Q: What is the target?

A: An OmpA-like domain-containing protein from Betaproteobacteria, possibly just one domain of it. The binder is a nanobody.

Q: Here is the target sequence: MALAIQFEPNSSRVRPVSGPVLGTLVAAMQSPELKTSRFIIEGHADGRGAADRNLRLSQERADEVRLYLVALGVHPSRLRAVGKGASEPVRPGDPAAAENRRVRVVTVE

And the starting nanobody: DVQLQASGGGSVQAGGSLRLSCVASQNTSDMGIVGWYRQVPGSQRERVALIFYDNPNYAGSVEGRFTISRDNAKNSIYLQMNNLKPEDSAVYYCRAVLRGDYWGQGTQVTVSS

This is the structural model for those sequences.
Amino acid sequence: MALAIQFEPNSSRVRPVSGPVLGTLVAAMQSPELKTSRFIIEGHADGRGAADRNLRLSQERADEVRLYLVALGVHPSRLRAVGKGASEPVRPGDPAAAENRRVRVVTVE
Amino acid sequence: DVQLQASGGGSVQAGGSLRLSCVASQNTSDMGIVGWYRQVPGSQRERVALIFYDNPNYAGSVEGRFTISRDNAKNSIYLQMNNLKPEDSAVYYCRAVLRGDYWGQGTQVTVSS
């Protein structure tokens, strides 16, 4: 299951309103259906700013979410954090859109 | 790096109270997760309580008896433990998550019947 966590500009801090999404992810990752699965935690930036800065920021977002999932009980070997910079916008025609600043969680077989 | 100093453990009779304190070397308001865990010999550390930003979360065995709090002005994390039971005896560790996973040295809590 892939869910998105959104971020403020220039920030890798998970917002408090994301608590329920993280709880839902942990419950899903520990369910009988997914308990043996691994996940990629993908960080994303919007299209503003330099490419190398966006790559670092997106990696920081992914790392921050991974740490929260681990602290909430998911085994660290099940989670890999990857920054995508601004290379995969949700809205390609609007690279500055707020919804591009996100972390998404992808199940890996 | 974050350094954490835990204190407040000790011996108490069942039904008693203790308050654990953990002082952080950095501002606790920047820490997305702060918490308390415990361990008895031969077992894994288990979550007792944590705060995810403003949202506390408790293990079922301690809900209603323990209260986690944070005082950002003092860079401190607290665990108020009421109505203690012998099964609460353990080494209690404070934890902080800020770009890394940091643990205090632990403080022993012993509850006698």
């Amino acid at each position: 299951m892939a869910l998105a966590i959104q971020f403020e500009p220039n920030s890798s801090r998970v917002r408090p309103v994301s608590g329920p999404v993280l709880g839902t992810l942990v419950a899903a990752m520990q369910s009988p259906e997914l308990k043996t699965s691994r996940f990629i935690i993908e960080g994303h930036a919007d299209g503003r700013g330099a490419a190398d800065r966006n790559l670092r920021l997106s990696q920081e977002r992914a790392d921050e979410v991974r740490l929260y999932l681990v602290a909430l009980g998911v085994h660290p070997s099940r989670l890999r954090a990857v920054g995508k910079g601004a290379s995969e916008p949700v809205r390609p025609g609007d690279p500055a859109a707020a919804e591009n600043r996100r972390v998404r969680v992808v199940t890996v077989e | 790096d974050v350094q954490l100093q835990a204190s407040g453990g000790g011996s108490v009779q069942a039904g008693g109270s203790l308050r654990l304190s953990c002082v952080a070397s950095q501002n606790t308001s920047d820490m997305g997760i702060v918490g308390w865990y415990r361990q008895v010999p031969g077992s894994q550390r288990e979550r007792v309580a944590l705060i995810f930003y403003d949202n506390p979360n408790y293990a079922g065995s301690v809900e209603g008896r323990f209260t986690i709090s944070r005082d950002n002005a003092k860079n401190s994390i607290y665990l108020q433990m009421n109505n203690l039971k012998p099964e609460d005896s353990a080494v209690y560790y404070c934890r902080a998550v800020l770009r890394g996973d940091y643990w205090g040295q632990g403080t022993q809590v012993t509850v006698s019947s």

Where is the site?

A: It spans the target's loop from Arg13 to Arg15 and two helical stretches, Pro16 to Gly23 and Glu64 to Leu72. Numbering is sequential along each chain, not by an antibody scheme. All structures and outcomes here are computed, and real binding may differ.

Q: With phenylalanine in place of Tyr53, in CDR2, does the nanobody bind more or less avidly?

A: More avidly, by prediction, so this becomes the baseline. The ring still packs on the target's Val14, Pro16 and Tyr68, though it loses hydrogen bonds to Tyr68 and the Val14 backbone, and contact with Arg13 and Arg15. Packing seems to matter more here than the hydroxyl. The binder's Asp30 also gains a salt bridge to Arg13.

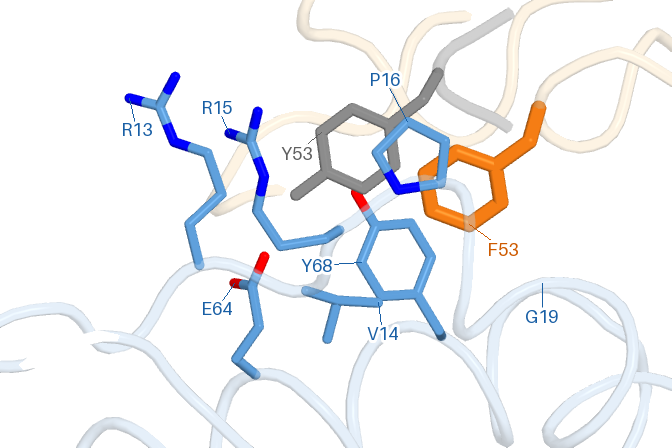
Phenylalanine (new, orange) in place of Tyr53 (old, gray), near target Val14, Pro16 and Tyr68 (blue). The close-ups each come from a single predicted structure, whose polar contacts are dashed; only those that persist from model to model count as bonds in the text.

Q: Would tryptophan in place of Phe52, also in CDR2, beat that baseline?

A: Probably not; it is predicted to fall short. Phe52 rests against the target's Gly19, Leu22 and Leu72. The variant yields no reliable pose, so contacts cannot explain the loss.

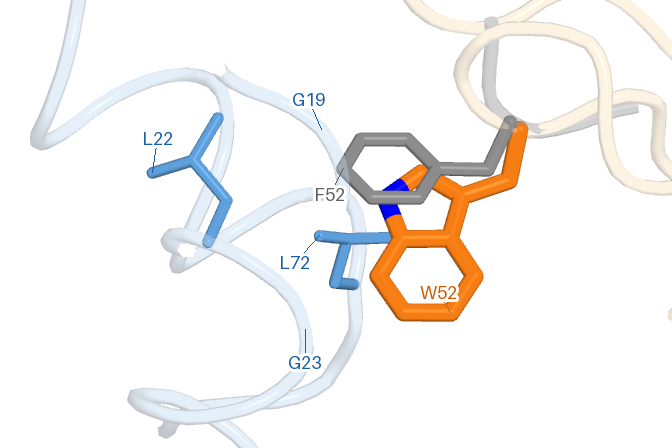
Tryptophan in place of Phe52, with target Gly19, Leu22 and Leu72.

Q: How would tryptophan in place of Asp30, in CDR1, fare?

A: Worse than the baseline, the model suggests. The mutation removes the charge that pairs with the target's Arg13, but this complex is also too uncertain to interpret.

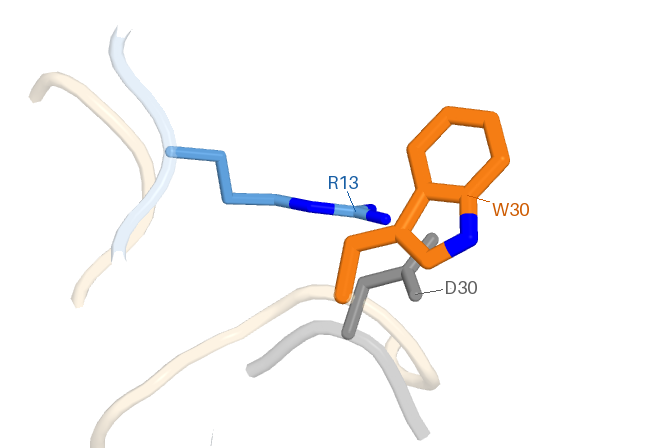
Tryptophan in place of Asp30, with target Arg13.

Q: Does glycine in place of Leu98, in CDR3, keep, gain or lose binding?

A: A large gain is predicted, making this the baseline. Leu98 has no stable contact, and glycine only grazes the target's Glu64, Leu67 and Tyr68, but other residues rearrange. The binder's residue 99 forms a backbone hydrogen bond to Glu64, Val97 reaches Ala71, and Phe53 takes over Leu22 from Phe52. The Asp30 salt bridge and Ile33's contact with Ala71 disappear. Glycine's smallness and flexibility may let the loop settle better.

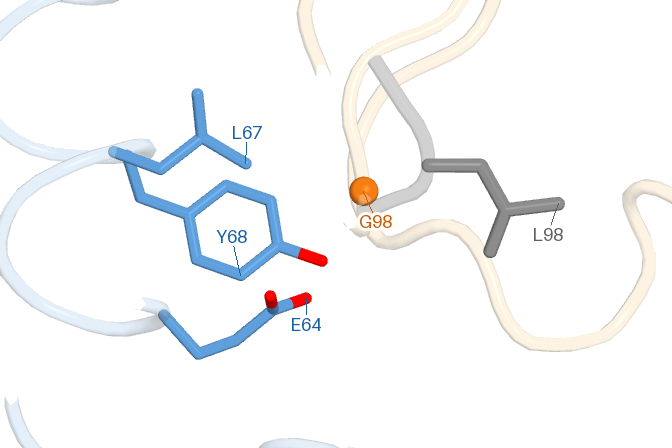
Glycine in place of Leu98, near target Glu64, Leu67 and Tyr68.

Q: With arginine in place of Ser29, in CDR1, and asparagine in place of Gly98, is binding stronger or weaker?

A: Much weaker, by prediction. Ser29 brushes the target's Arg13, while arginine finds no lasting partner. Asn98 only skims Arg13 and Tyr68. The binder's Arg99 trades its Glu64 bond for one to Ser12 and nears the like-charged Arg13. Either mutation could be responsible.

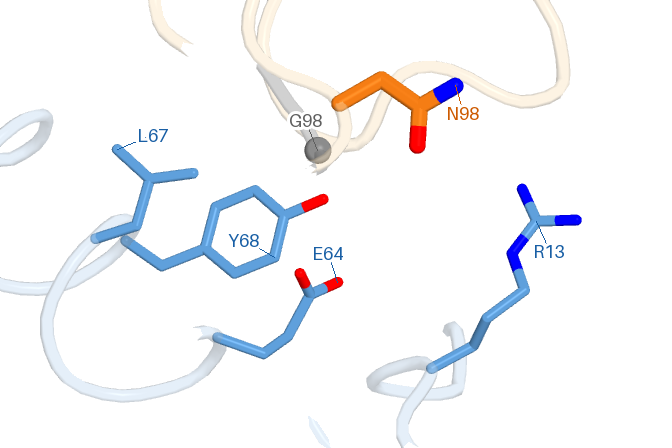
Asparagine in place of Gly98, near target Arg13, Glu64 and Tyr68.

Q: Would tryptophan in place of Asp30 beat the baseline now that it carries Gly98?

A: Most likely yes, according to the model, and it is carried forward. Asp30 now merely lies against the target's Arg13, so there is no salt bridge to sacrifice. Tryptophan lies there too, and its broad ring may suit arginine's flat, charged end. The binder's Phe52 also regains Leu22. A mutation's effect can depend on its background.

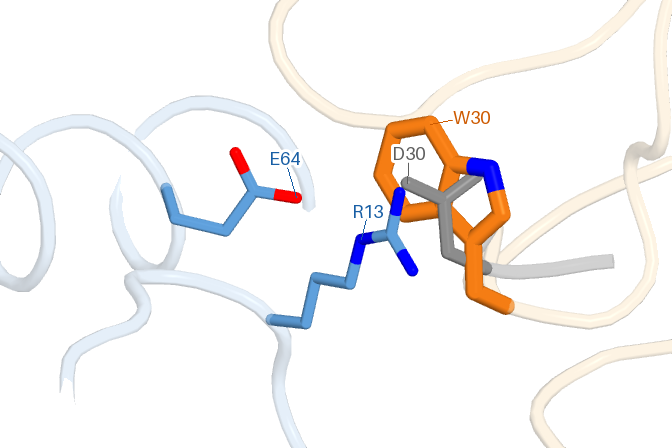
Tryptophan in place of Asp30, beside target Arg13.

Q: And how would tryptophan in place of Phe52 fare on this baseline?

A: It is again expected to do worse. It keeps the target's Leu72 but exchanges Gly19 and Leu22 for Gly23, suggesting that the double ring is too bulky to sit as phenylalanine does.

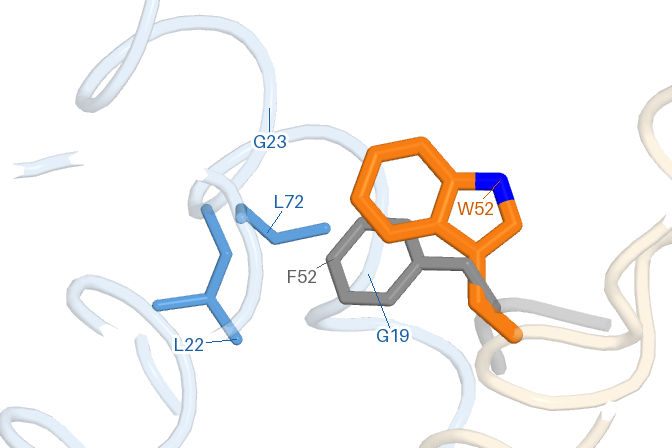
Tryptophan in place of Phe52, near target Gly19, Leu22, Gly23 and Leu72.

Q: What happens to binding with phenylalanine in place of Leu50, in CDR2, and aspartate in place of Gly98?

A: A large loss is predicted. Phe50 packs more fully than leucine on the target's Leu72. Asp98 hydrogen-bonds to Tyr68 but brings negative charge close to Glu64, and the binder's Phe53 loses Tyr68. Repulsion is a plausible cause, though the mutations are not separated.

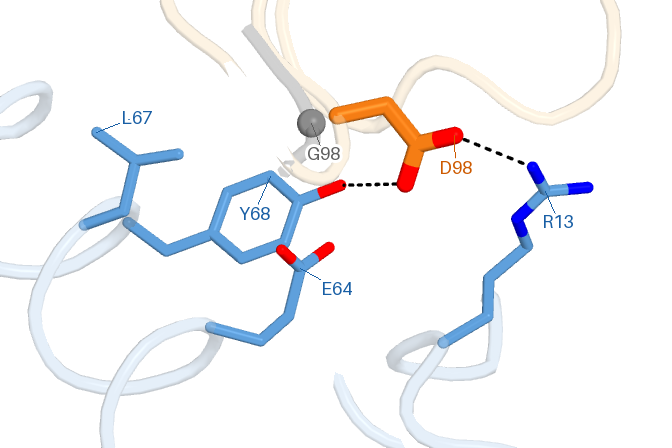
Aspartate in place of Gly98, near target Glu64 and Tyr68.

Q: With leucine in place of Val97 and alanine in place of Gly100, both in CDR3, does it bind more or less avidly?

A: Far less avidly, the prediction says. Val97 touches the target's Leu67, Tyr68 and Ala71, whereas leucine keeps only Leu67. Ala100 loses glycine's light touch on Leu67. Despite new contacts elsewhere, the binder's Arg95 leaves Ala71 and the Glu64 bond breaks. One or both larger residues may unseat the loop.

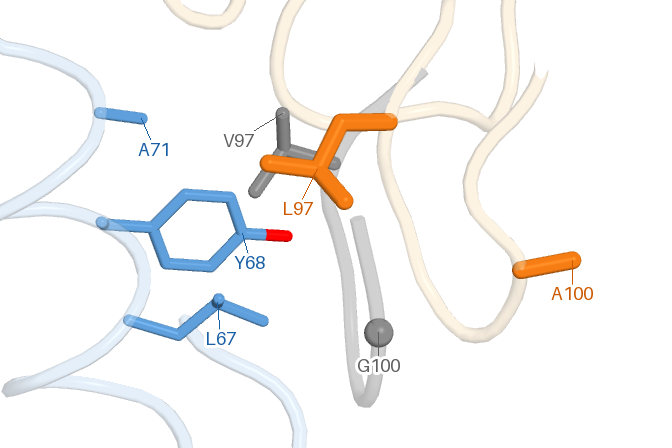
Leucine in place of Val97 and alanine in place of Gly100, with target Leu67, Tyr68 and Ala71.

Q: Would leucine in place of Arg95, in CDR3, with valine in place of Gly100, beat the baseline?

A: Probably not; it falls far short in the model. The pose shifts. Arg95 lies on the target's Ala71, but leucine just grazes Pro76, and Val100 has no steady partner. The binder's Trp30 leaves Arg13, Ile33 leaves Leu72, and Gly32 loses its backbone hydrogen bond to Tyr68.

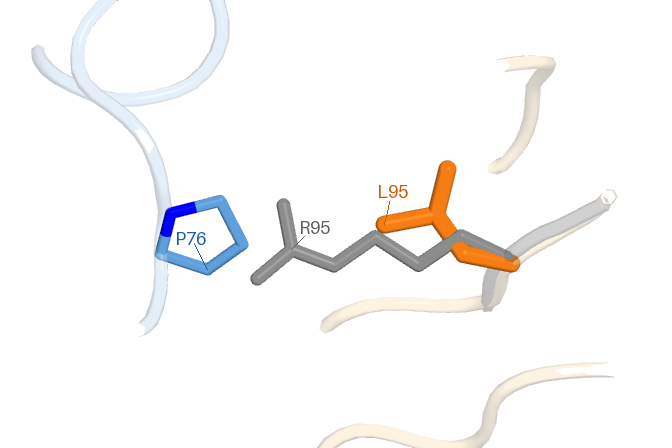
Leucine in place of Arg95, near target Pro76, with the old binder laid onto the new pose.

Q: How would valine in place of Arg99, in CDR3, fare?

A: Worse, by prediction. Both residues bond to the target's Glu64 through their backbone, so the contacts do not explain the drop.

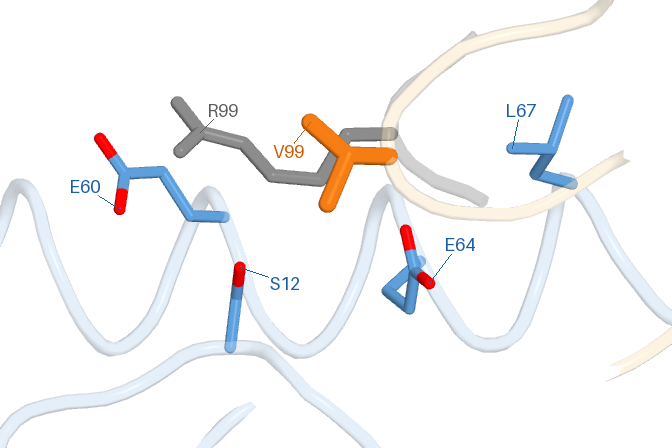
Valine in place of Arg99, near target Glu64.

Q: Does leucine in place of Arg95, on its own, keep, gain or lose binding?

A: It is expected to lose a great deal, even with Gly100 intact. Contact with the target's Ala71 vanishes and nothing replaces it. Leucine probably lacks arginine's reach, as well as its hydrogen-bonding tip.

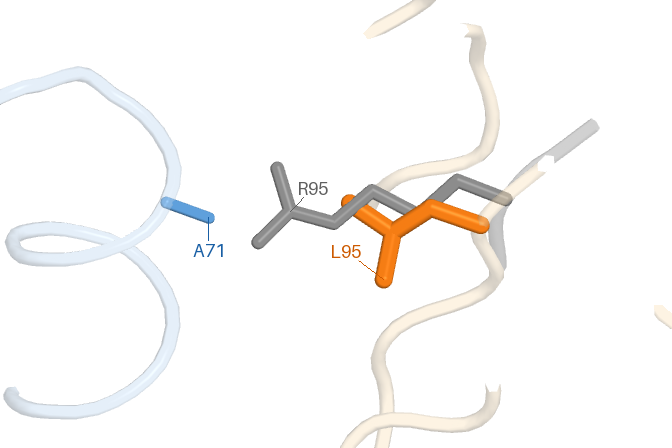
Leucine in place of Arg95, with target Ala71.

Q: With methionine in place of Phe52 and glutamine in place of Phe53, is binding stronger or weaker?

A: Much weaker, as modelled. Met52 keeps the target's Leu72 but drops Gly19 and Leu22. Gln53 hydrogen-bonds to the Val14 backbone and still touches Pro16 and Gly19, but gives up Leu22 and Tyr68. One polar bond apparently cannot replace the packing of two rings.

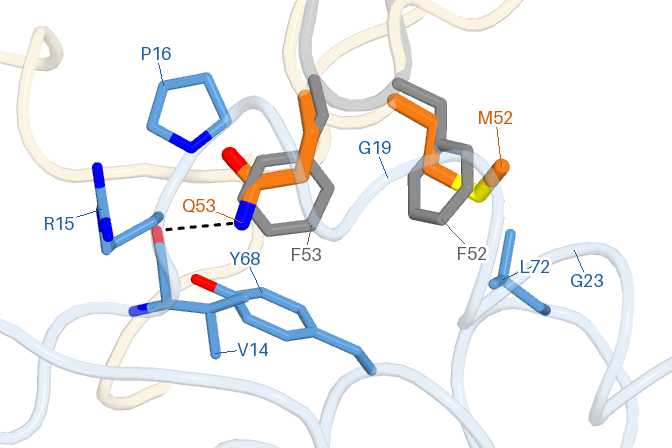
Methionine in place of Phe52 and glutamine in place of Phe53, near target Val14, Pro16, Tyr68 and Leu72.

Q: Would isoleucine in place of Phe52 beat the baseline?

A: Probably not; they are predicted to be about even, and Phe52 stays. Like methionine, isoleucine keeps only the target's Leu72, so a ring seems dispensable here. That hints that Gln53 causes the previous loss, without proving it.

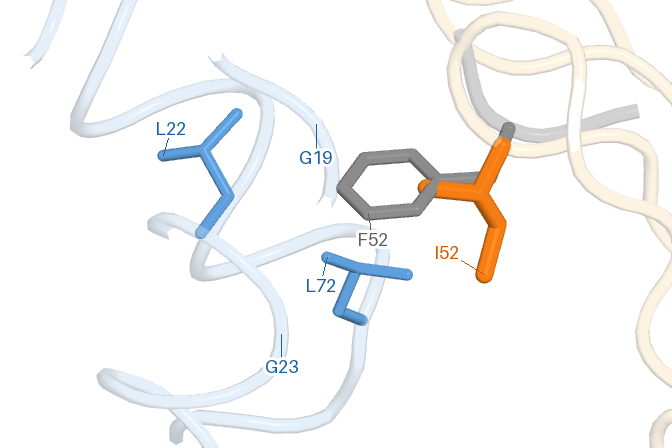
Isoleucine in place of Phe52, near target Leu72.

Q: How would tyrosine in place of Phe52, with glycine in place of Arg99, fare?

A: Better, by prediction, and both mutations enter the baseline. Tyr52 packs on the target's Gly19 and Leu72, no longer on Leu22, and adds a hydrogen bond to the Gly19 backbone. Gly99 retains the backbone bond to Glu64. The new bond may help, but neither mutation appears alone, so credit cannot be assigned.

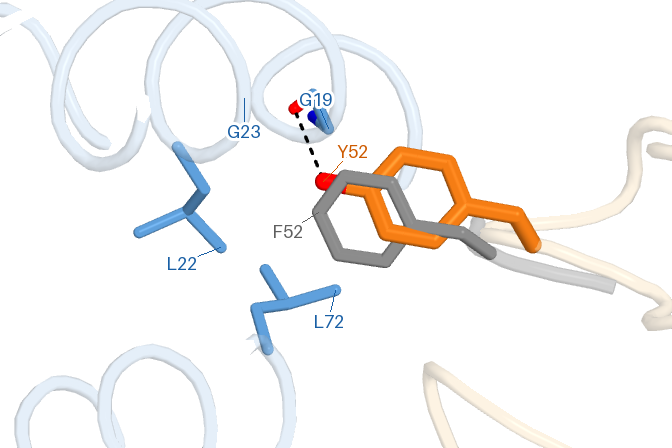
Tyrosine in place of Phe52, near target Gly19 and Leu72.

Q: Does arginine in place of Trp30 keep, gain or lose binding?

A: A large loss is predicted. Arginine still lies against the target's Arg13, but the two positive charges presumably repel. The binder also loses Tyr52's hydrogen bond to Gly19, Arg95's to the Ala71 backbone, and Asp54's contact with Pro16.

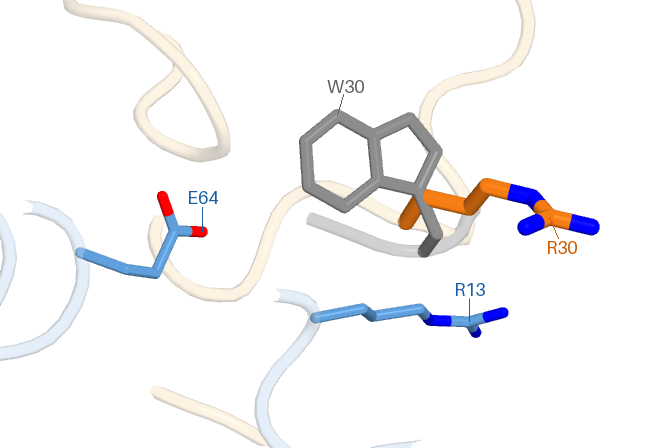
Arginine in place of Trp30, beside target Arg13.

Q: Which design is best overall?

A: The one with Trp30, Tyr52, Phe53, Gly98 and Gly99. It has a confidently modelled interface and is predicted to bind far better than the starting nanobody.

Its sequence is: DVQLQASGGGSVQAGGSLRLSCVASQNTSWMGIVGWYRQVPGSQRERVALIYFDNPNYAGSVEGRFTISRDNAKNSIYLQMNNLKPEDSAVYYCRAVGGGDYWGQGTQVTVSS

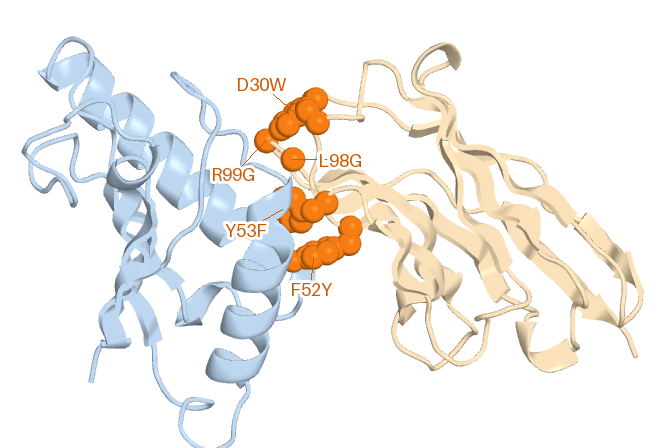
The final complex, with the target pale blue, the binder pale orange and the changed side chains as orange spheres.

Q: What does this target want from a binder?

A: The predictions favor phenylalanine at binder position 53, covering the target's Val14, Pro16, Gly19, Leu22 and Tyr68. Position 52 takes a hydrophobic side chain smaller than tryptophan against Leu72, with tyrosine also bonding to Gly19. Tryptophan at 30 suits Arg13 once Gly98 is present.

Along the other helix, they favor a long arginine at 95 reaching Ala71, a compact valine at 97 and glycine at 98. The binder's Ile33 packs on Tyr68 and Leu72, while the backbones of Gly32 and Gly99 bond to Tyr68 and Glu64 respectively.

They disfavor positive charge beside the target's Arg13, leucine at binder position 95 and valine at 99. Less certainly, since these changes come only in pairs, they also disfavor negative charge beside Glu64, glutamine at 53, and extra bulk at 97 or 100.